# A nanobody against the plasmid maintenance system antidote protein

A lone tryptophan marked the site on the target, the plasmid maintenance system antidote protein. Around it lay a largely helical patch of nonpolar side chains with charged residues at its rim. Nothing here was measured: the structures were predicted, and each change was judged by a model's assessment of the interface.

Target: MKMHNPPHPGEMIEGILEDLDLGIRELARALNVAPSTVQRLVSCHSAVSPEMAVKLAAVLGSTPAMWLRLQAAYDLGKAEENIDISNLTKLYKPDPVSLHN

Starting nanobody: QVQLQESGGGLVQAGGSLRLSCTTSGFSLSTVVLSWFRQAPGEEREFVGAIIGKAGFIDYADSVKGRFTISRDNAKNTFYLQMNSLKTEDTAVYYCAAGSFFDFVDYSPENFQYWGQGTQVTVSS

In silico complex, binder last:
């Protein structure tokens, strides 16, 4: 529960580049961005934005929604590692929900 | 040549557990989408869950989330489905499938190029 190391979309990008035998500069040209932008993605120092998700889908495949889903999974994993909820107050206190049959 | 083979199916009582295995060969882990599907008689194949790429992103169908767990052992080229809290509705032939992230749109069966033969899981009440 406390120990979670969610994969970053940059790891997926790096794997794709290895499979295609391409480098950071080649991807940057294809995306029409600076090489430093790609470097930050691959090193997991920046997020996949919606604009970048559209570009990544056009250039590397899949869909913008899938790229954003990968990013959301990473962001949630990191937030759960860093957020202590034990001091938070639950405002809604329902009876437990049960299945109907 | 790409090959997938499922094993571990069988008969189990409701509330029980079962672990399916899929041995894999012939594709790159970096860009593969490995998925479990299931098919009950007279129904279409239904997505169960997937693991994506070497990074290992995992996704589940809502109907199995919290009960089923996907894992992978790259040293053994094996992809697993741990099924807990089994229900009679989980009775189906289970398939492992592989597709490419390059062409990947969604978890529809048509996006997967390679399929195992299937393994029967039967959950008795």
């Amino acid at each position: 529960m406390k120990m979670h190391n969610p994969p970053h979309p940059g790891e997926m990008i790096e794997g794709i580049l290895e499979d295609l035998d391409l480098g950071i500069r080649e991807l940057a040209r294809a995306l029409n961005v600076a090489p430093s932008t790609v470097q930050r993605l691959v090193s997991c120092h920046s997020a996949v934005s919606p604009e970048m998700a559209v570009k990544l889908a056009a250039v590397l495949g899949s869909t913008p929604a899938m790229w954003l889903r990968l990013q959301a999974a990473y962001d949630l994993g990191k937030a759960e590692e860093n957020i202590d909820i034990s001091n938070l107050t639950k405002l809604y206190k329902p009876d437990p929900v049960s299945l109907h049959n | 040549q790409v090959q997938l083979q499922e094993s571990g199916g069988g008969l189990v009582q409701a509330g029980g557990s079962l672990r399916l295995s899929c041995t894999t060969s012939g594709f790159s882990l970096s860009t593969v989408v490995l998925s479990w599907f299931r098919q009950a008689p007279g129904e279409e194949r239904e997505f169960v869950g997937a693991i994506i790429g070497k990074a290992g992103f995992i996704d589940y169908a809502d109907s199995v989330k919290g009960r089923f767990t996907i894992s992978r052992d790259n040293a053994k080229n094996t992809f697993y489905l741990q099924m807990n809290s089994l229900k009679t509705e989980d009775t189906a032939v289970y398939y492992c499938a592989a597709g490419s992230f390059f062409d990947f749109v969604d978890y529809s069966p048509e996006n997967f190029q390679y399929w195992g033969q299937g393994t029967q899981v039967t959950v008795s009440s």

Numbering runs sequentially along each chain and follows no antibody scheme. At the start, binder Phe101 in CDR3 sat against target Trp67 and its neighbours. CDR1 lay by target Asp19, while in CDR2, Phe57 reached target Pro7 and Leu70, and Asp59 formed a salt bridge with target Arg69. All substitutions below were in the binder.

## CDR3 and the target's Ser62 loop

The first mutant had serine in place of Leu29, which had no steady contact, and proline in place of Phe102, which rested on target Ile16 and Leu20. By the model it was more likely to bind, and it became the running best. Ser29 hydrogen-bonded to target Asp19, while Pro102 kept Ile16 and gained a backbone-to-backbone hydrogen bond with target Ser62. Proline may have steadied the loop, though either substitution could have helped.

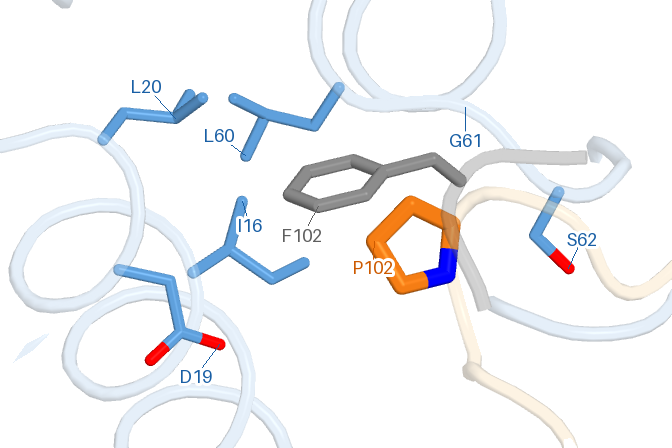
Proline in place of Phe102 near target Ile16, Leu20 and Ser62, with the old side chain gray, the new one orange and the target's residues blue. Here and below, any dashes link polar atoms that lie close in one sampled model; the text goes by what most predictions agree on, which may be fewer bonds.

Next came glycine in place of Ala55, which touched target Pro7, and leucine in place of Phe104, which met target Met66 and hydrogen-bonded through its backbone to Ser62. Predicted binding became more likely, and both were carried forward. Leu104 preserved those contacts, whereas Gly55 only grazed the Pro7 region. The contacts did not explain the gain.

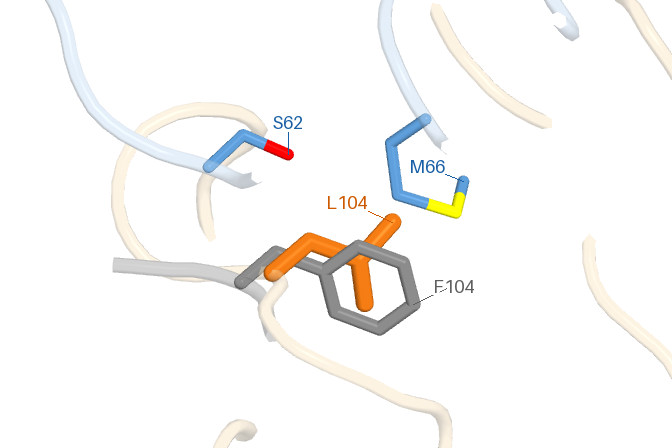
Leucine in place of Phe104, beside target Ser62 and Met66.

Asparagine in place of Phe101 was paired with histidine in place of Pro102. The phenylalanine had nestled among target Met12, Ser62, Met66, Trp67 and Leu70, and the proline against Ile16 and Ser62. The model found this mutant far less likely to bind and could not place it reliably. A small polar amide probably suited the nonpolar patch poorly, although histidine may have contributed.

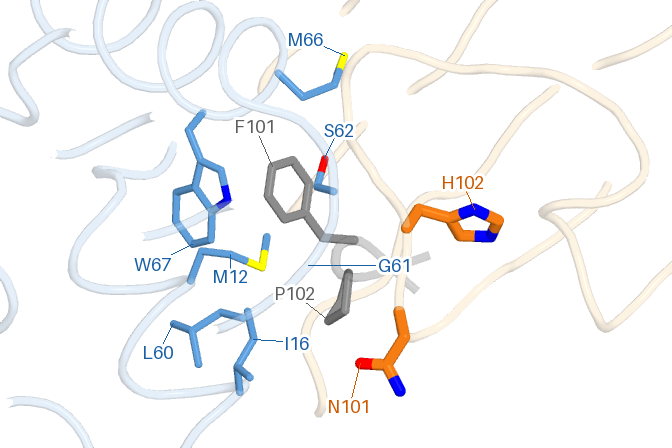
Asparagine in place of Phe101 and histidine in place of Pro102, overlaid on the earlier pose near target Met12, Ile16 and Trp67.

## The flanking loops and the Trp67 patch

One mutant combined isoleucine in place of Val33, tyrosine in place of Phe57 and threonine in place of Ile58. Only Phe57 had steady contacts, with target Pro7, Leu70 and Ala73. Binding was computed to be far less likely than for the running best. Tyr57 kept those partners and added target Arg69, the other new residues made no steady contact, and the nanobody shifted. Changes to the loops' support may have moved it, but no substitution was isolated.

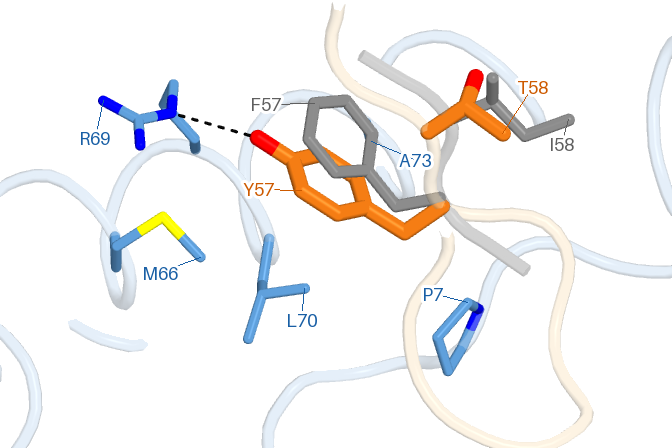
Tyrosine in place of Phe57 and threonine in place of Ile58, near target Pro7, Arg69 and Leu70.

Tyrosine in place of Phe57 returned alongside threonine in place of Ser28, which had no steady partner, and leucine in place of Thr31. Thr31 had touched target Met12, Gly15 and Ile16 and hydrogen-bonded to Asp19. The modelled likelihood of binding fell steeply. Leu31 lost Met12 and the hydrogen bond, Tyr57 lost target Pro7, and Thr28 found no partner. Leucine may have been too bulky so close to the helix.

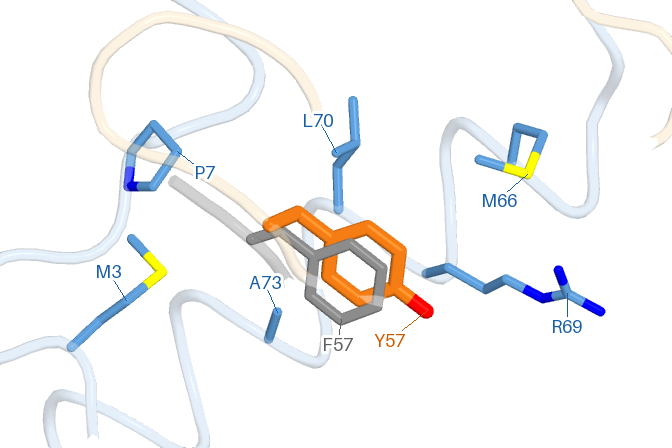
Tyrosine in place of Phe57, with target Pro7, Arg69, Leu70 and Ala73.

Leucine in place of Thr31 was then joined by aspartate in place of Gly55, which skimmed target Pro7, and methionine in place of Phe101, the ring on the Trp67 patch. This mutant was far less likely to bind, by the model. Leu31 merely brushed target Asp19, Asp55 hardly engaged, and binder Phe57 lost Pro7. Met101 still reached most of the patch, so loosened flanks may have been part of the cost.

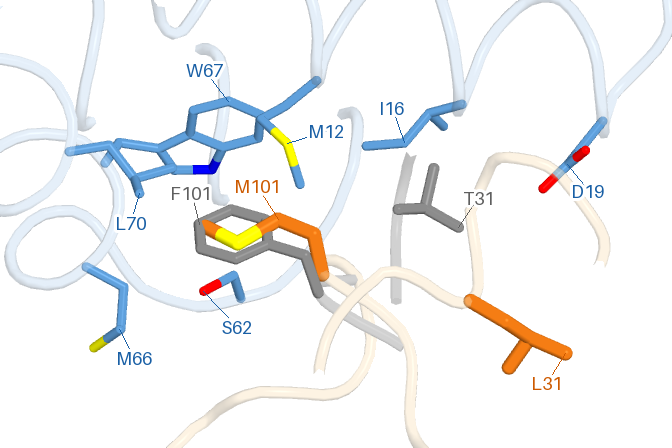
Methionine in place of Phe101 and leucine in place of Thr31, near target Met12, Asp19 and Trp67.

Methionine in place of Phe101 also appeared with glycine in place of Ser30 and asparagine in place of Gly55, whose old residues lightly touched target Gly15 and the Pro7 region, respectively. The model rated binding much less likely. Gly30 grazed target Met12, Asn55 gained a hydrogen bond to Glu11, and Met101 retained all the ring's partners. The contacts gave no clear cause, though a flexible chain may have filled the patch less well than a flat ring.

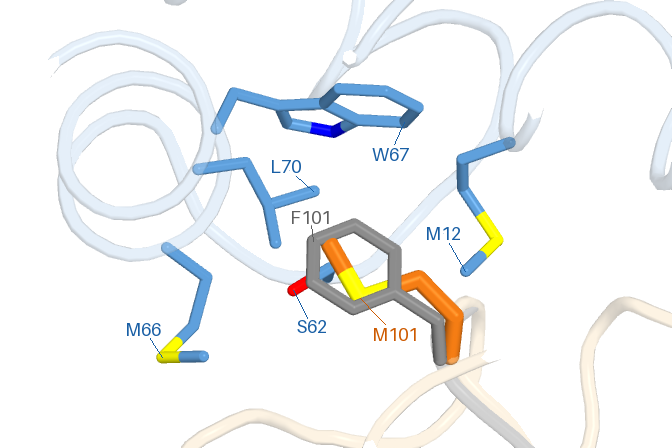
Methionine in place of Phe101, among target Met12, Met66, Trp67 and Leu70.

Glutamate in place of Phe57, the ring on target Pro7, Leu70 and Ala73, came with phenylalanine in place of Leu104, which met target Ser62 and Met66. Predicted binding was far less likely, and no dependable arrangement emerged. Since Phe104 had been accommodated earlier, a charge against nonpolar residues was the likelier culprit.

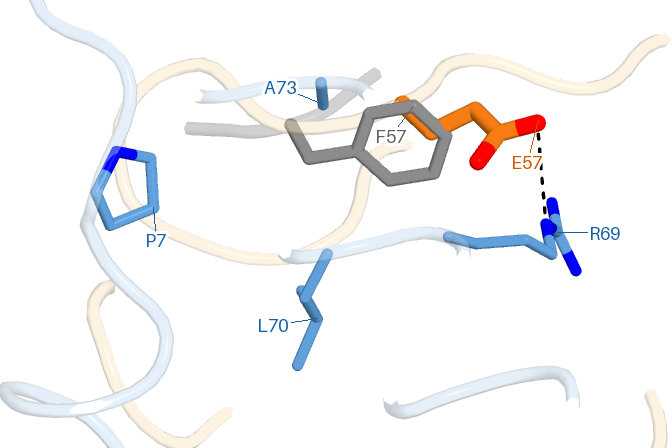
Glutamate in place of Phe57, near target Pro7, Arg69, Leu70 and Ala73.

Another mutant put histidine in place of Gly56, which grazed target Pro7, and tyrosine in place of Phe101 on the Trp67 patch. It was less likely to bind, according to the model. His56 stayed peripheral, while Tyr101 kept the ring's contacts and added hydrogen bonds to the backbone of target Met66 and Trp67. Those bonds may not have repaid the cost of taking a hydroxyl out of water, although histidine could also have mattered.

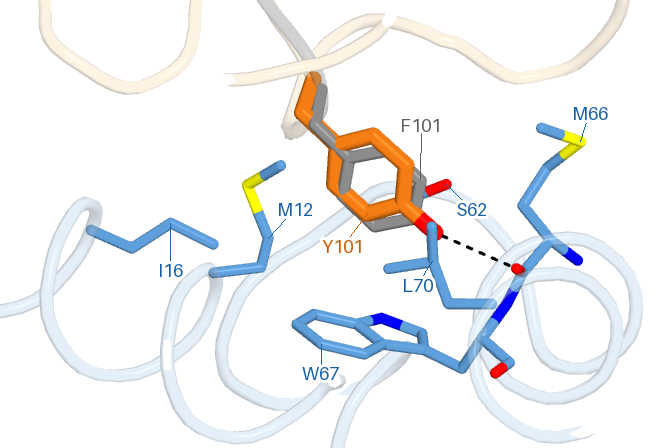
Tyrosine in place of Phe101, among target Met12, Met66, Trp67 and Leu70.

## The edges of CDR3 and CDR2

Alanine in place of Gly99 and arginine in place of Ser100 altered positions with no steady target contact. The computed likelihood of binding was about the same, and the running best stood. Neither new side chain engaged the target, which probably explained the indifference.

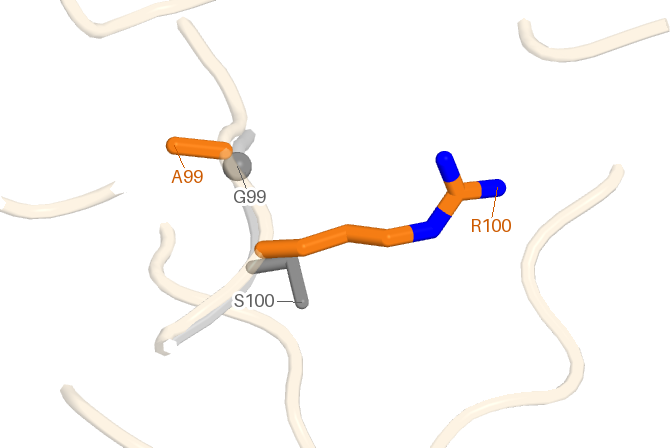
Arginine in place of Ser100 and alanine in place of Gly99, with no target residue close enough to draw.

Alanine in place of Gly55 and glutamine in place of Gly56 came with asparagine in place of Tyr107. The glycines had skimmed target Pro7, and the tyrosine target Met66 and Arg69. By the model, the mutant was about as likely to bind, and it was not kept. Gln56 settled on Pro7, Ala55 grazed it and Asn107 had no steady partner. Binder Val105 gained target Ser62 while binder Phe57 lost its packing, so gains and losses may have cancelled.

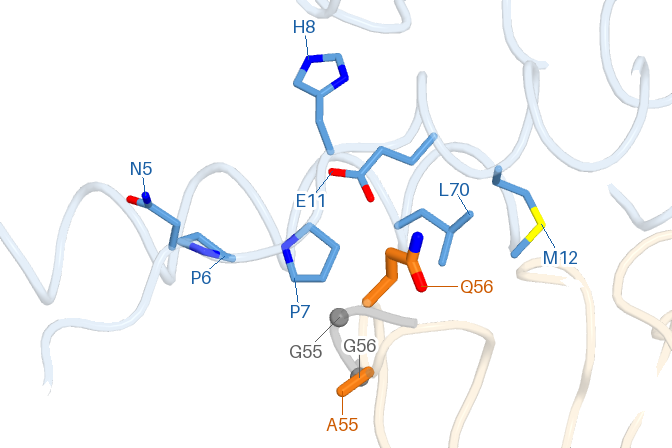
Glutamine in place of Gly56 and alanine in place of Gly55, near target Asn5, Pro7 and Glu11.

Proline in place of Val32, tyrosine in place of Phe57 and lysine in place of Val105 were tried together. Val32 had no steady contact, Phe57 lay on target Pro7, Leu70 and Ala73, and Val105 on target Thr63. The model judged this mutant more likely to bind, making it the running best. Tyr57 kept Leu70 and Ala73, and Lys105 kept Thr63. Binder Thr31 lost its hydrogen bond to target Asp19, but binder Ser30 now met target Gly15, hydrogen-bonded to Glu18 and added a backbone bond to Asp19. Pro32, itself without steady contact, may have reshaped CDR1, though its effect was not isolated.

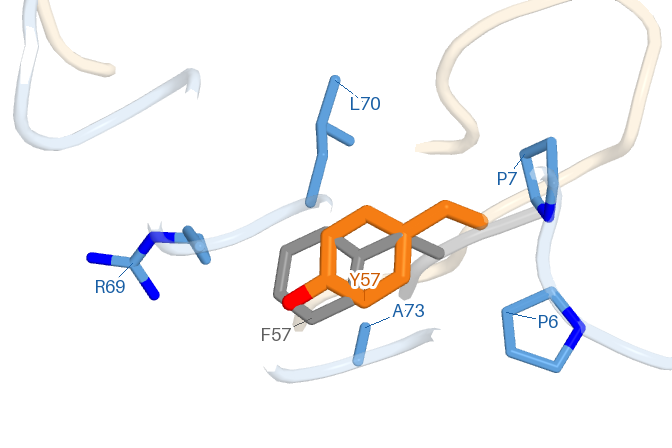
Tyrosine in place of Phe57, beside target Pro7, Leu70 and Ala73.

## The target helix from Met12 to Asp19

A CDR3 mutant carried leucine in place of Phe101, isoleucine in place of Pro102 and methionine in place of Leu104. The old residues had covered the target's Trp67 patch, Ile16 and Ser62. Binding became far less likely in the prediction. Leu101 held only target Met12, Ile102 kept Ile16 but lost the Ser62 bond, and Met104 kept its Ser62 bond but lost Met66. Nonpolar character apparently could not make up for a change of shape.

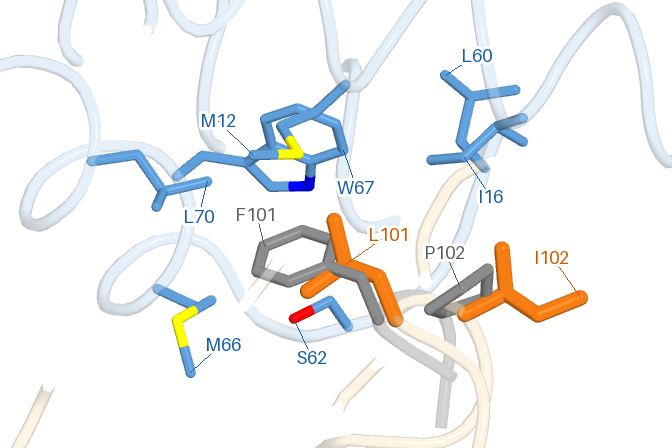
Leucine in place of Phe101 and isoleucine in place of Pro102, near target Met12, Ile16, Ser62 and Trp67.

Arginine in place of Ser30, which engaged target Gly15, Glu18 and Asp19, accompanied lysine in place of Tyr107, which brushed target Met66 and Arg69. The mutant was predicted to be far less likely to bind, and its position was uncertain. Despite the nearby acids, arginine may have been too long for serine's niche, or lysine may have been repelled by Arg69.

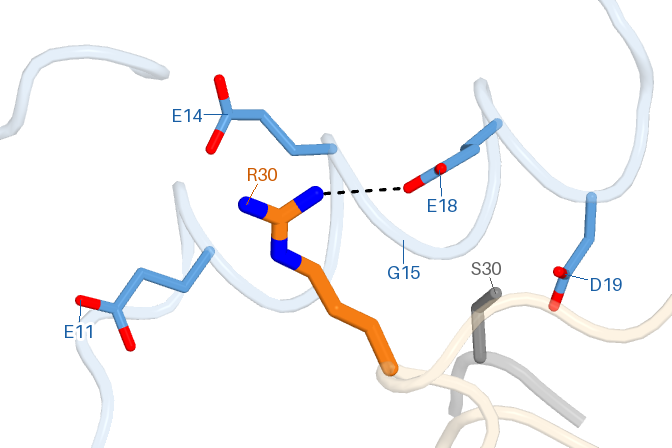
Arginine in place of Ser30, near target Gly15, Glu18 and Asp19.

Tyrosine in place of Ser30, at that same niche, was combined with glutamate in place of Tyr57, which rested on target Leu70 and Ala73. The modelled chance of binding dropped sharply, with no trustworthy placement. Crowding at the helix and a charge on nonpolar surface were both plausible causes.

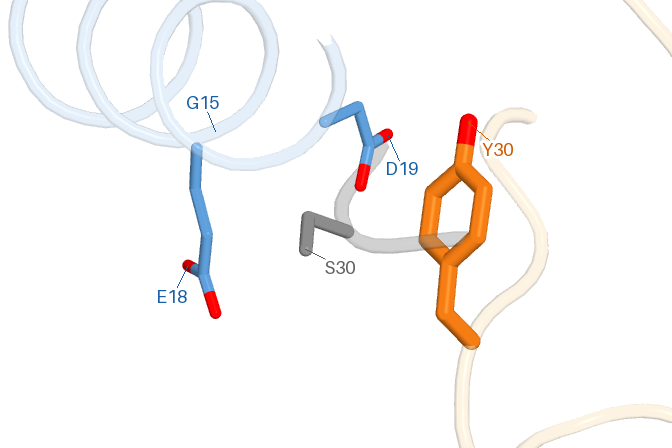
Tyrosine in place of Ser30, overlaid on the earlier pose beside target Gly15, Glu18 and Asp19.

Tryptophan in place of Thr31, which touched target Met12, Gly15 and Ile16, came with histidine in place of Pro102, which met Ile16 and Ser62. By the model, this mutant was far less likely to bind. Trp31 reached target Glu11 and His102 kept the Ser62 bond, but both lost Ile16. Binder Ser30 lost Gly15 and Glu18, although binder Ser29 gained a bond to Asp19. The large indole may have displaced CDR1.

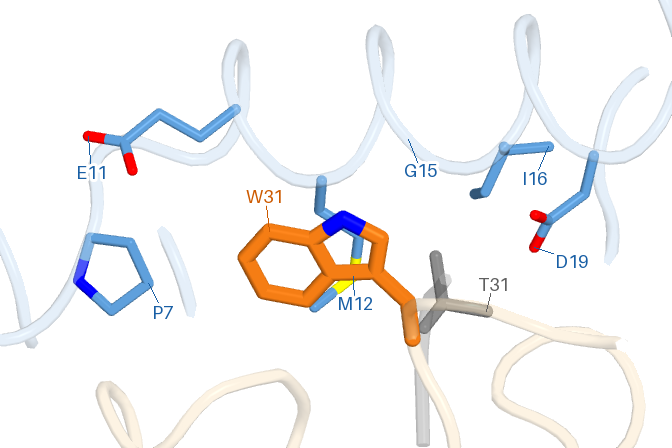
Tryptophan in place of Thr31, near target Glu11, Met12, Gly15 and Ile16.

## The whole interface

The best design overall carried Ser29, Pro32, Gly55, Tyr57, Pro102, Leu104 and Lys105. By the model, it was far more likely to bind than the starting nanobody, and its interface was predicted with confidence.

Final nanobody: QVQLQESGGGLVQAGGSLRLSCTTSGFSSSTPVLSWFRQAPGEEREFVGAIIGKGGYIDYADSVKGRFTISRDNAKNTFYLQMNSLKTEDTAVYYCAAGSFPDLKDYSPENFQYWGQGTQVTVSS

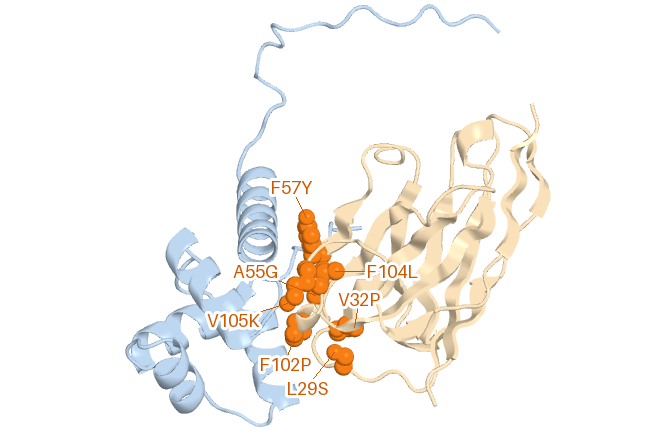
The final complex, with the target pale blue, the binder pale orange and the side chains that differ from the start as orange spheres.

Because substitutions always came in groups, the preferences at single positions remained inferences. The predictions favored phenylalanine at binder position 101 on the target's Trp67 patch, with Pro102 and Leu104 covering target Ile16 and Met66 and bonding through their backbones to Ser62. Against the target helix bearing Gly15, Glu18 and Asp19, they favored small hydroxyl-bearing residues at binder positions 30 and 31. On the other flank, they favored an aromatic ring at position 57 over target Leu70 and Ala73, alongside the unchanged salt bridge from binder Asp59 to target Arg69. They disfavored designs with bulky residues at 30 or 31, glutamate at 57, histidine or isoleucine at 102, or any tested replacement for Phe101, even one that added hydrogen bonds.